User: A glutamate on one helix of my target meets both a threonine and a lysine of a nanobody. The target is a DNA-binding helix-turn-helix protein from Eubacteriales.

Target sequence: MRTIISGVRLCRLKAGLETSEAAELLGIARGTLYKLEQGYLYPSIKLLNRMRKLYKCSADEILNGLNIKESSKVSECSK

Starting nanobody: EVQLVESGGGVVQPGGSLRLSCVASRIIFSIITMAWYRQTPGNQRDWLATITDDGVTGYADSVKGRFTVSRDNAKNTVYLQMNSLRPEDTALYYCRDKPRGYWGQGTLVTVSS

Structure prediction before any mutation:
């Protein structure tokens, strides 16, 4: 199975951050970060800026590949 | 090559406090995200707290409100202030250089009466 890896996920991995750690530092739920990494959500401008600073990535790097999946209502309330 | 040295561990009674230190060498410490983990025998290392180069902090739920991570870039040091310690906080505590994945040797904290 080929998984198309979003820029959100790639940038987190390059920063060495675990999913729960990154979610906490970004101020979002773990499930929200999962949806962002899978392409189910797009980050707001404020969140994108926080990701840029946290991951040391450009906005272009983060947004790369986010149009891979159509919008989905697979909603997960974070804890 | 990065070297991380933890210190400040010891024996403390429940409800007590300890401050751990981690001194880093051979890195540009001011640009590095640092984290604290702990490990009990037979278990994986658990993430506790992270501090970014510009001072943003995050905590695991199990320690939120009791532990505080801070850094002093002039001394290449990250700290973990541990308050309201409980017996279940007994563990070997490690700091970690997050981008490169380096670990220190650990400092032992024992919480017992």
């Amino acid at each position: 199975m080929r998984t198309i890896i979003s820029g959100v996920r790639l940038c987190r991995l390059k920063a060495g951050l675990e999913t729960s750690e990154a979610a906490e530092l970004l101020g979002i739920a773990r499930g929200t970060l999962y949806k962002l990494e899978q392409g189910y959500l797009y980050p707001s401008i404020k969140l994108l800026n926080r990701m840029r600073k946290l991951y040391k990535c450009s906005a272009d790097e983060i947004l790369n590949g986010l149009n891979i999946k159509e919008s989905s209502k697979v909603s997960e309330c974070s804890k | 090559e990065v070297q991380l040295v933890e210190s400040g561990g010891g024996v403390v009674q429940p409800g007590g406090s300890l401050r751990l230190s981690c001194v880093a060498s051979r890195i540009i410490f001011s640009i590095i995200t640092m984290a604290w983990y702990r490990q009990t025998p037979g278990n994986q290392r658990d993430w506790l707290a992270t501090i970014t180069d510009d001072g943003v902090t995050g905590y695991a739920d199990s320690v939120k409100g009791r532990f505080t991570v801070s850094r002093d870039n002039a001394k290449n040091t990250v700290y973990l202030q541990m308050n309201s310690l409980r017996p279940e906080d007994t563990a070997l505590y490690y700091c970690r250089d997050k981008p490169r994945g380096y670990w220190g040797q650990g400092t032992l904290v024992t919480v017992s009466s």

What does the interface look like?

Expert: All structures and outcomes here are computed from models of the interface, not measured. Numbering runs sequentially along each chain, with no antibody scheme.

Your glutamate, target E21, takes a hydrogen bond from binder T50 and forms a salt bridge with binder K98. In the binder's framework, Y37 hydrogen-bonds to target E18, W47 rests against target E21 and E24, and K64 pairs with E24. In CDR2, binder D53 forms a salt bridge with target K56. Each round is compared with the template, the best design so far.

User: What does Y59->R in the binder's CDR2 do?

Expert: Predicted affinity stays about the same, so the template is unchanged. Tyrosine only grazes target E24, and so does arginine, whose positive charge yields no salt bridge.

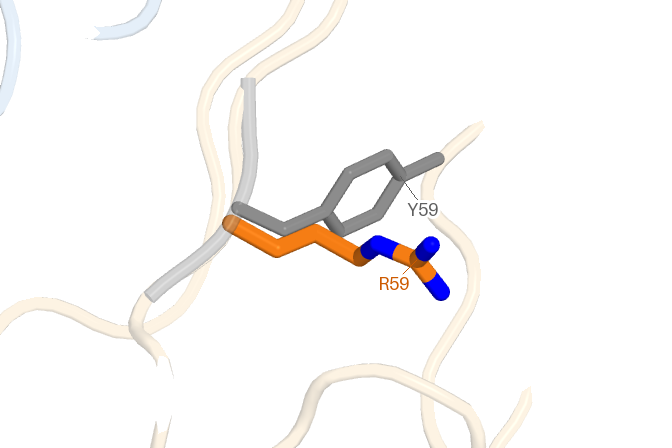
Y59->R, with the old side chain in gray and the new in orange; target residues, blue in close-ups, are too distant to be drawn here. Here and below, any dashes link polar atoms that lie close in one sampled model; the text goes by what most predictions agree on, which may be fewer bonds.

User: And K98->H, in CDR3?

Expert: It is predicted to bind more weakly, and lysine stays. Besides pairing with target E21, K98 lies against L17 and E21 and hydrogen-bonds to the backbone of target G16. With histidine, the complex cannot be placed reliably. A shorter, mostly neutral side chain probably cannot take over those jobs.

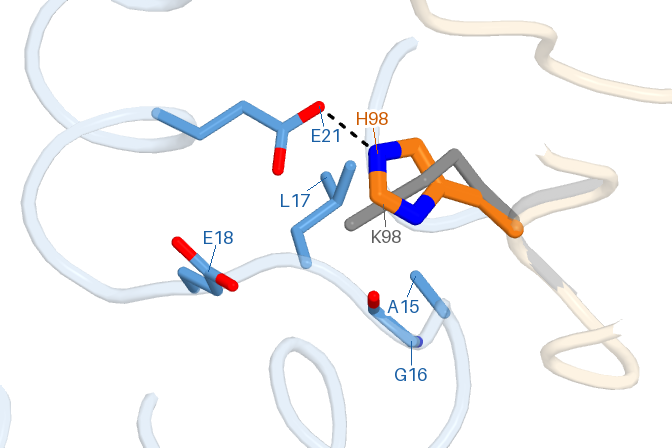
K98->H beside target A15, G16, L17, E18 and E21.

User: What about its neighbor, P99->W?

Expert: The calculation disfavors this mutation, so it is dropped. Proline just brushes target A15, while the tryptophan variant has no dependable binding geometry. The large ring may be hard to accommodate there.

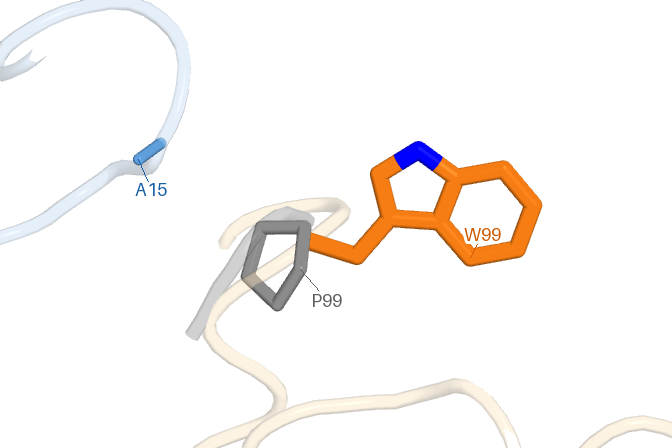
P99->W with target A15.

User: How does P99->A compare with the template?

Expert: It is predicted to bind about as well, and proline is retained. Alanine gives up the light touch on target A15. Elsewhere, binder V56 settles against target L25, binder Y37 loses its hydrogen bond to target E18, and binder D61 nears the similarly charged target E24. These shifts may cancel out, and proline itself seems dispensable.

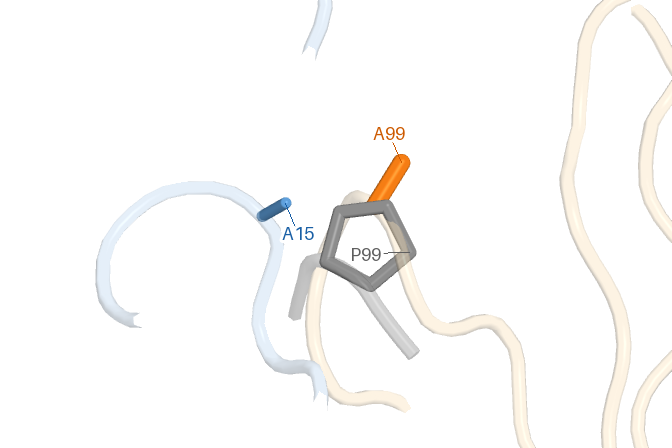
P99->A with target A15.

User: What happens with G58->S in CDR2?

Expert: Predicted affinity decreases sharply, and the template keeps glycine. G58 skims target E24 and L25, but the serine variant cannot be positioned with confidence. There may be no room for a side chain, or the backbone may need a shape that glycine adopts most easily.

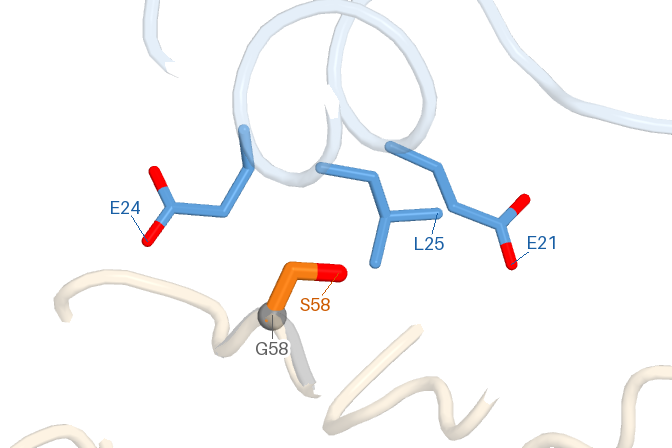
G58->S laid onto the template's pose, with target E21, E24 and L25.

User: And T50->H, also in CDR2?

Expert: This is predicted to weaken binding greatly and is not kept. Threonine hydrogen-bonds to target E21 while nestling against E21 and L25. Histidine gives no trustworthy arrangement. Although it can form hydrogen bonds too, its ring probably fits poorly where a compact hydroxyl and methyl sit.

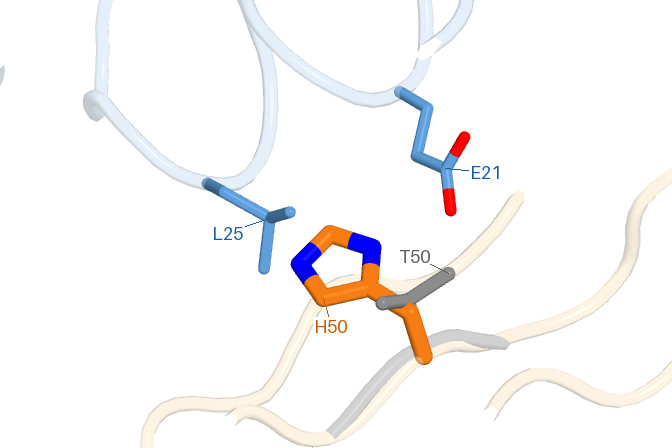
T50->H overlaid on the template's pose, with target E21 and L25.

User: What does G58->F give?

Expert: The variant is predicted to bind far worse, so glycine remains. Its light contact with target E24 and L25 gives way to an uncertain placement of the binder. Phenylalanine could suit a leucine in principle, but it apparently cannot exploit L25 from this position.

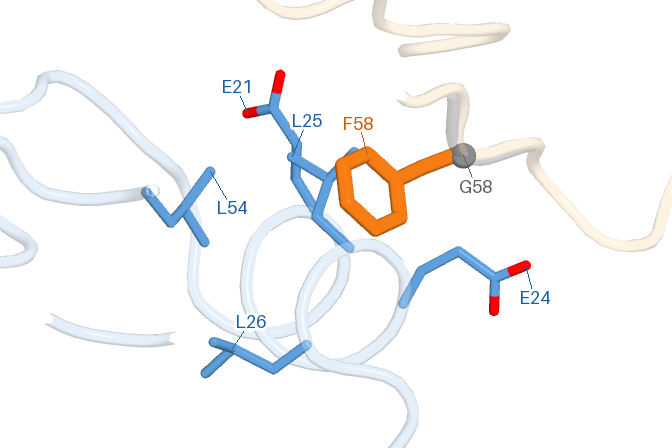
G58->F on the template's pose, among target E21, E24, L25, L26 and L54.

User: Back in CDR3, how does K98->L fare?

Expert: It is strongly disfavored by the calculation and is set aside. Leucine offers hydrocarbon that might rest on target L17, but has no amine for target E21 or the G16 backbone. No reliable complex emerges, which suggests that lysine contributes more than packing.

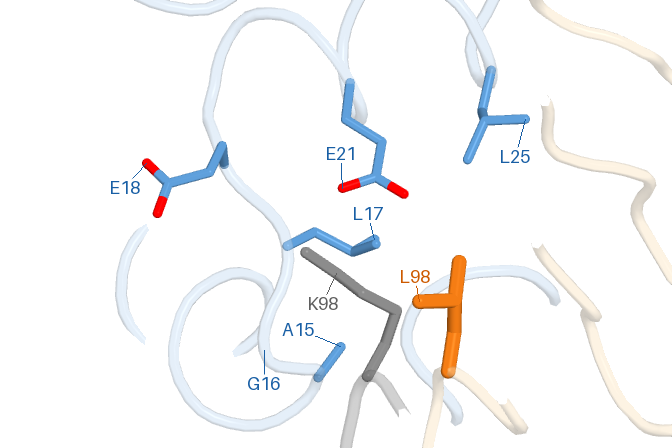
K98->L with nearby target residues, including G16, L17 and E21.

User: What about T52->F in CDR2?

Expert: Predicted affinity decreases steeply, and threonine stays. T52 makes only glancing contact with target L25 and L54, and phenylalanine leaves the binding mode unresolved. Those leucines are hydrophobic, but the space beside them may be too small for a ring.

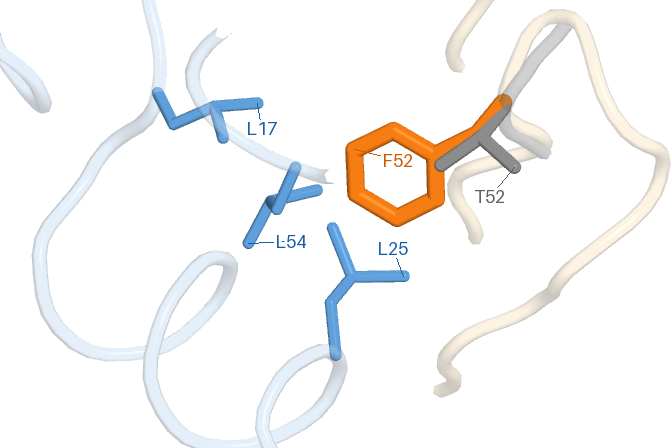
T52->F superimposed on the template's pose, with target L17, L25 and L54.

User: And Y59->K?

Expert: Predicted binding is essentially unchanged, so tyrosine is kept. Lysine, like tyrosine, scarcely reaches target E24, while binder D61 moves close to that same negative charge. Together with the arginine round, this suggests that position 59 is peripheral and gains little from a positive charge.

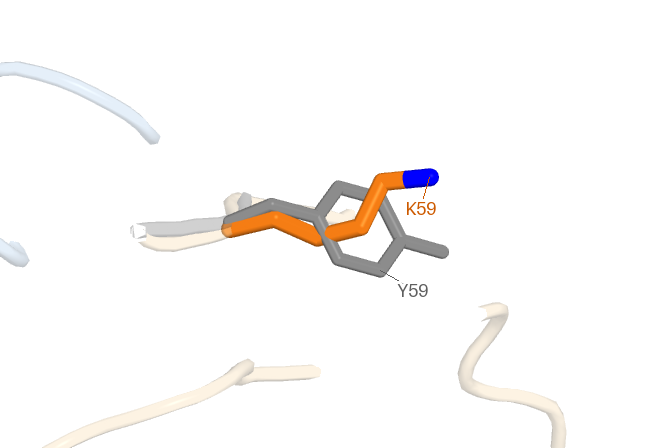
Y59->K, with no target residue near enough to draw.

User: How does G58->R do?

Expert: It is predicted to bind much more weakly and is discarded. Glycine sits at the edge of target E24 and L25, and with arginine the model finds no convincing fit. Any attraction to the nearby glutamates seems unable to make up for losing glycine.

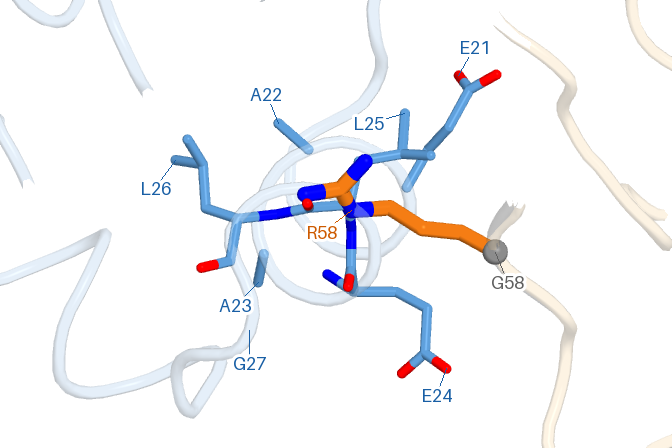
G58->R laid onto the template's pose, with target residues E21 through G27.

User: And G58->A?

Expert: The calculation heavily disfavors it, leaving the template as it is. Adding just a methyl where glycine skims target E24 and L25 makes the placement unreliable. Either a very close approach or a backbone requirement could explain that.

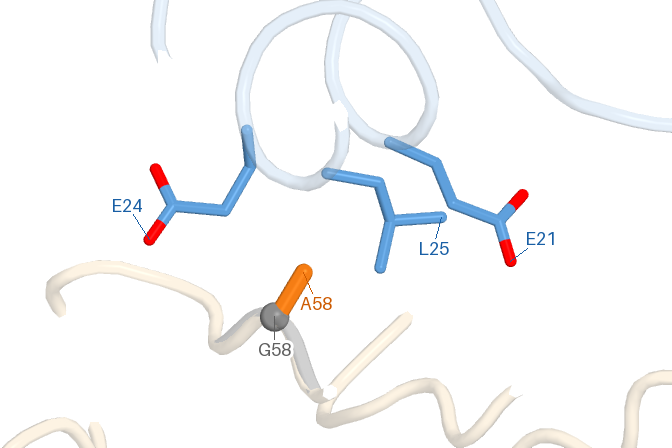
G58->A on the template's pose, beside target E21, E24 and L25.

User: What does T50->L do?

Expert: This mutation is predicted to weaken binding severely, so T50 remains. Leucine lacks the hydroxyl that bonds to target E21, and the variant has no well-defined bound position. Since histidine also fares badly, the spot between target E21 and L25 probably calls for small size, perhaps along with that hydroxyl.

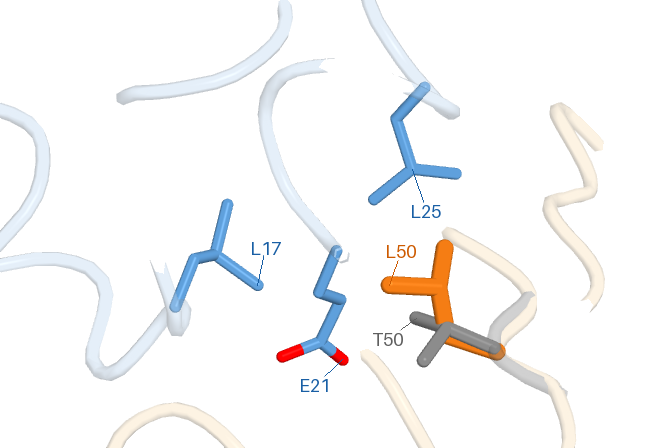
T50->L overlaid on the template's pose, with target L17, E21 and L25.

User: What about T52->Y?

Expert: It is predicted to bind far worse and is not carried forward. Threonine's light contact with target L25 and L54 is again replaced by a doubtful geometry. Tyrosine behaves like phenylalanine, pointing to their shared bulk as the likely problem.

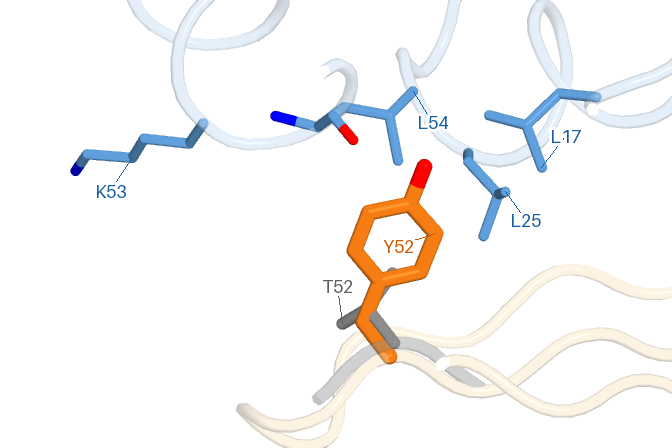
T52->Y on the template's pose, with target L17, L25, K53 and L54.

User: How does I31->T in CDR1 fare?

Expert: Predicted affinity increases, and this variant becomes the template. Isoleucine has no consistent contact with the target, whereas threonine lightly touches target K56. A smaller, polar residue may suit that charged neighborhood. However, binder D61 also approaches the like charge of target E24, so the contacts do not clearly explain the gain.

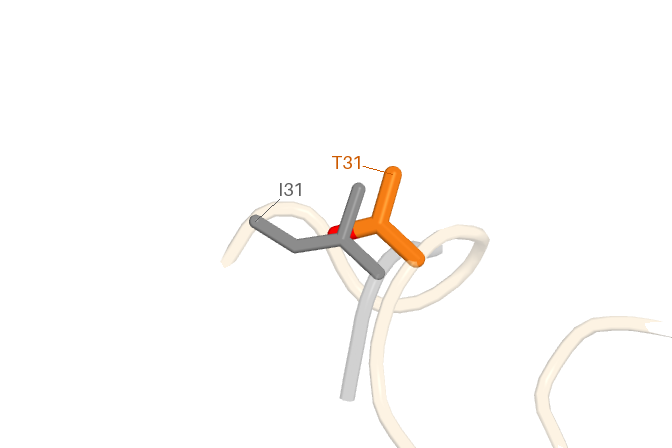
I31->T, with no target residue close enough to be shown.

User: On that template, what does G58->Q do?

Expert: Predicted affinity decreases greatly, so the template keeps G58 alongside T31. Where glycine brushes target E24 and L25, glutamine leaves the complex uncertain. Small, aromatic, charged and polar replacements all behave alike, suggesting that the absence of a side chain is what matters.

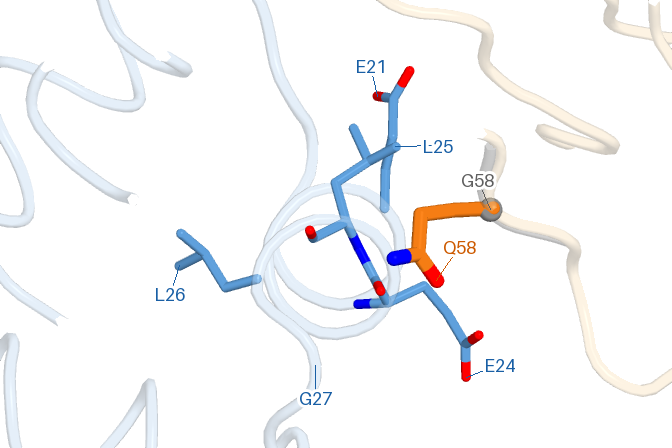
G58->Q laid onto the template's pose, with target E21 and E24 through G27.

User: And T33->V, in CDR1?

Expert: The variant is predicted to bind more tightly, and V33 joins T31 in the template. Threonine makes no lasting target contact, while valine just reaches target K56. Elsewhere, binder P99 now rests against target A15. Swapping a hydroxyl for a methyl preserves the branched shape and may subtly improve how the loops sit, though that is an inference.

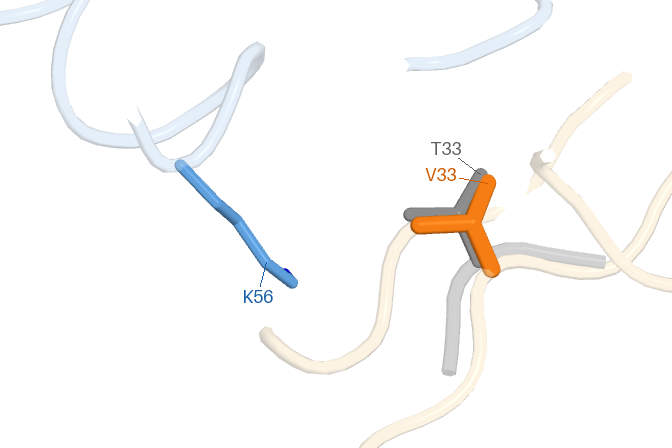
T33->V with target K56.

User: What happens with K98->D?

Expert: It is predicted to bind much more weakly, and lysine is retained. In this template K98 bonds to the backbone of target G16, lies along L17 and forms a salt bridge with E21. The aspartate variant cannot be placed dependably. Its short, negative side chain probably forfeits those polar bonds and may repel E21.

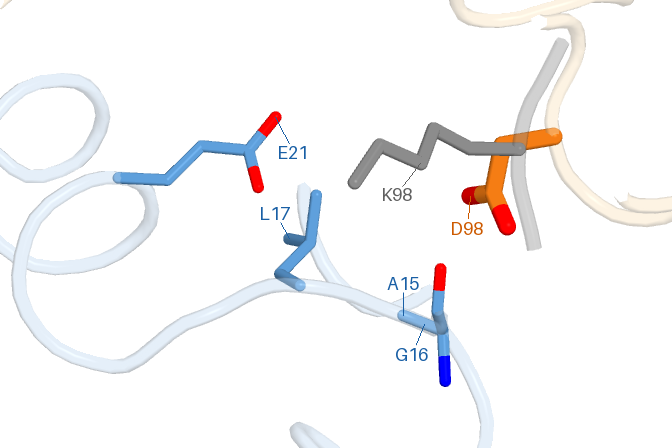
K98->D on the template's pose, with target A15, G16, L17 and E21.

User: Which design comes out best overall?

Expert: The nanobody carrying I31->T and T33->V: EVQLVESGGGVVQPGGSLRLSCVASRIIFSTIVMAWYRQTPGNQRDWLATITDDGVTGYADSVKGRFTVSRDNAKNTVYLQMNSLRPEDTALYYCRDKPRGYWGQGTLVTVSS

It is predicted to bind far better than the starting design, although confidence in its modelled interface is only moderate.

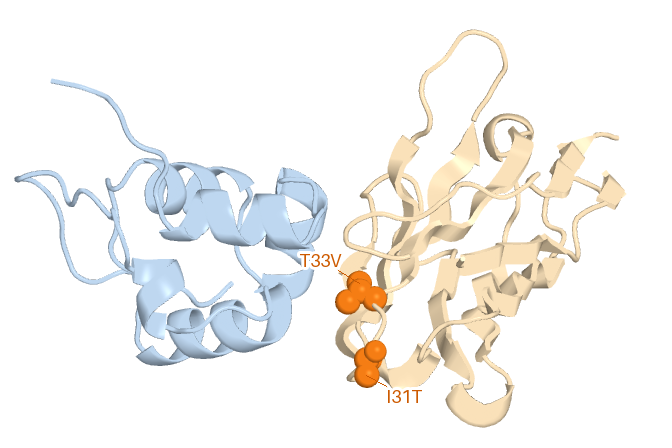
The whole final complex, with the target in pale blue, the binder in pale orange and the side chains from I31->T and T33->V as orange spheres.

User: So what does this target want from a binder?

Expert: The predictions favor a binder organized around target E21, with a long, positive lysine at 98, a compact threonine at 50 and a further hydrogen bond from W47. Around these, binder Y37 bonds to target E18, K64 pairs with target E24, and D53 pairs with target K56. Binder T52 and V56 lie against target L25, and P99 against target A15. No round tests binder positions 37, 47, 53, 56 or 64, or D61, which remains near the like charge of target E24.

The calculation also favors glycine at 58 and the small, branched T31 and V33 near target K56. It tolerates lysine or arginine at 59 and alanine at 99 without rewarding them. It disfavors every side chain tried at 58, aromatic rings at 52, histidine or leucine at 50, tryptophan at 99, and neutral or negative replacements for K98.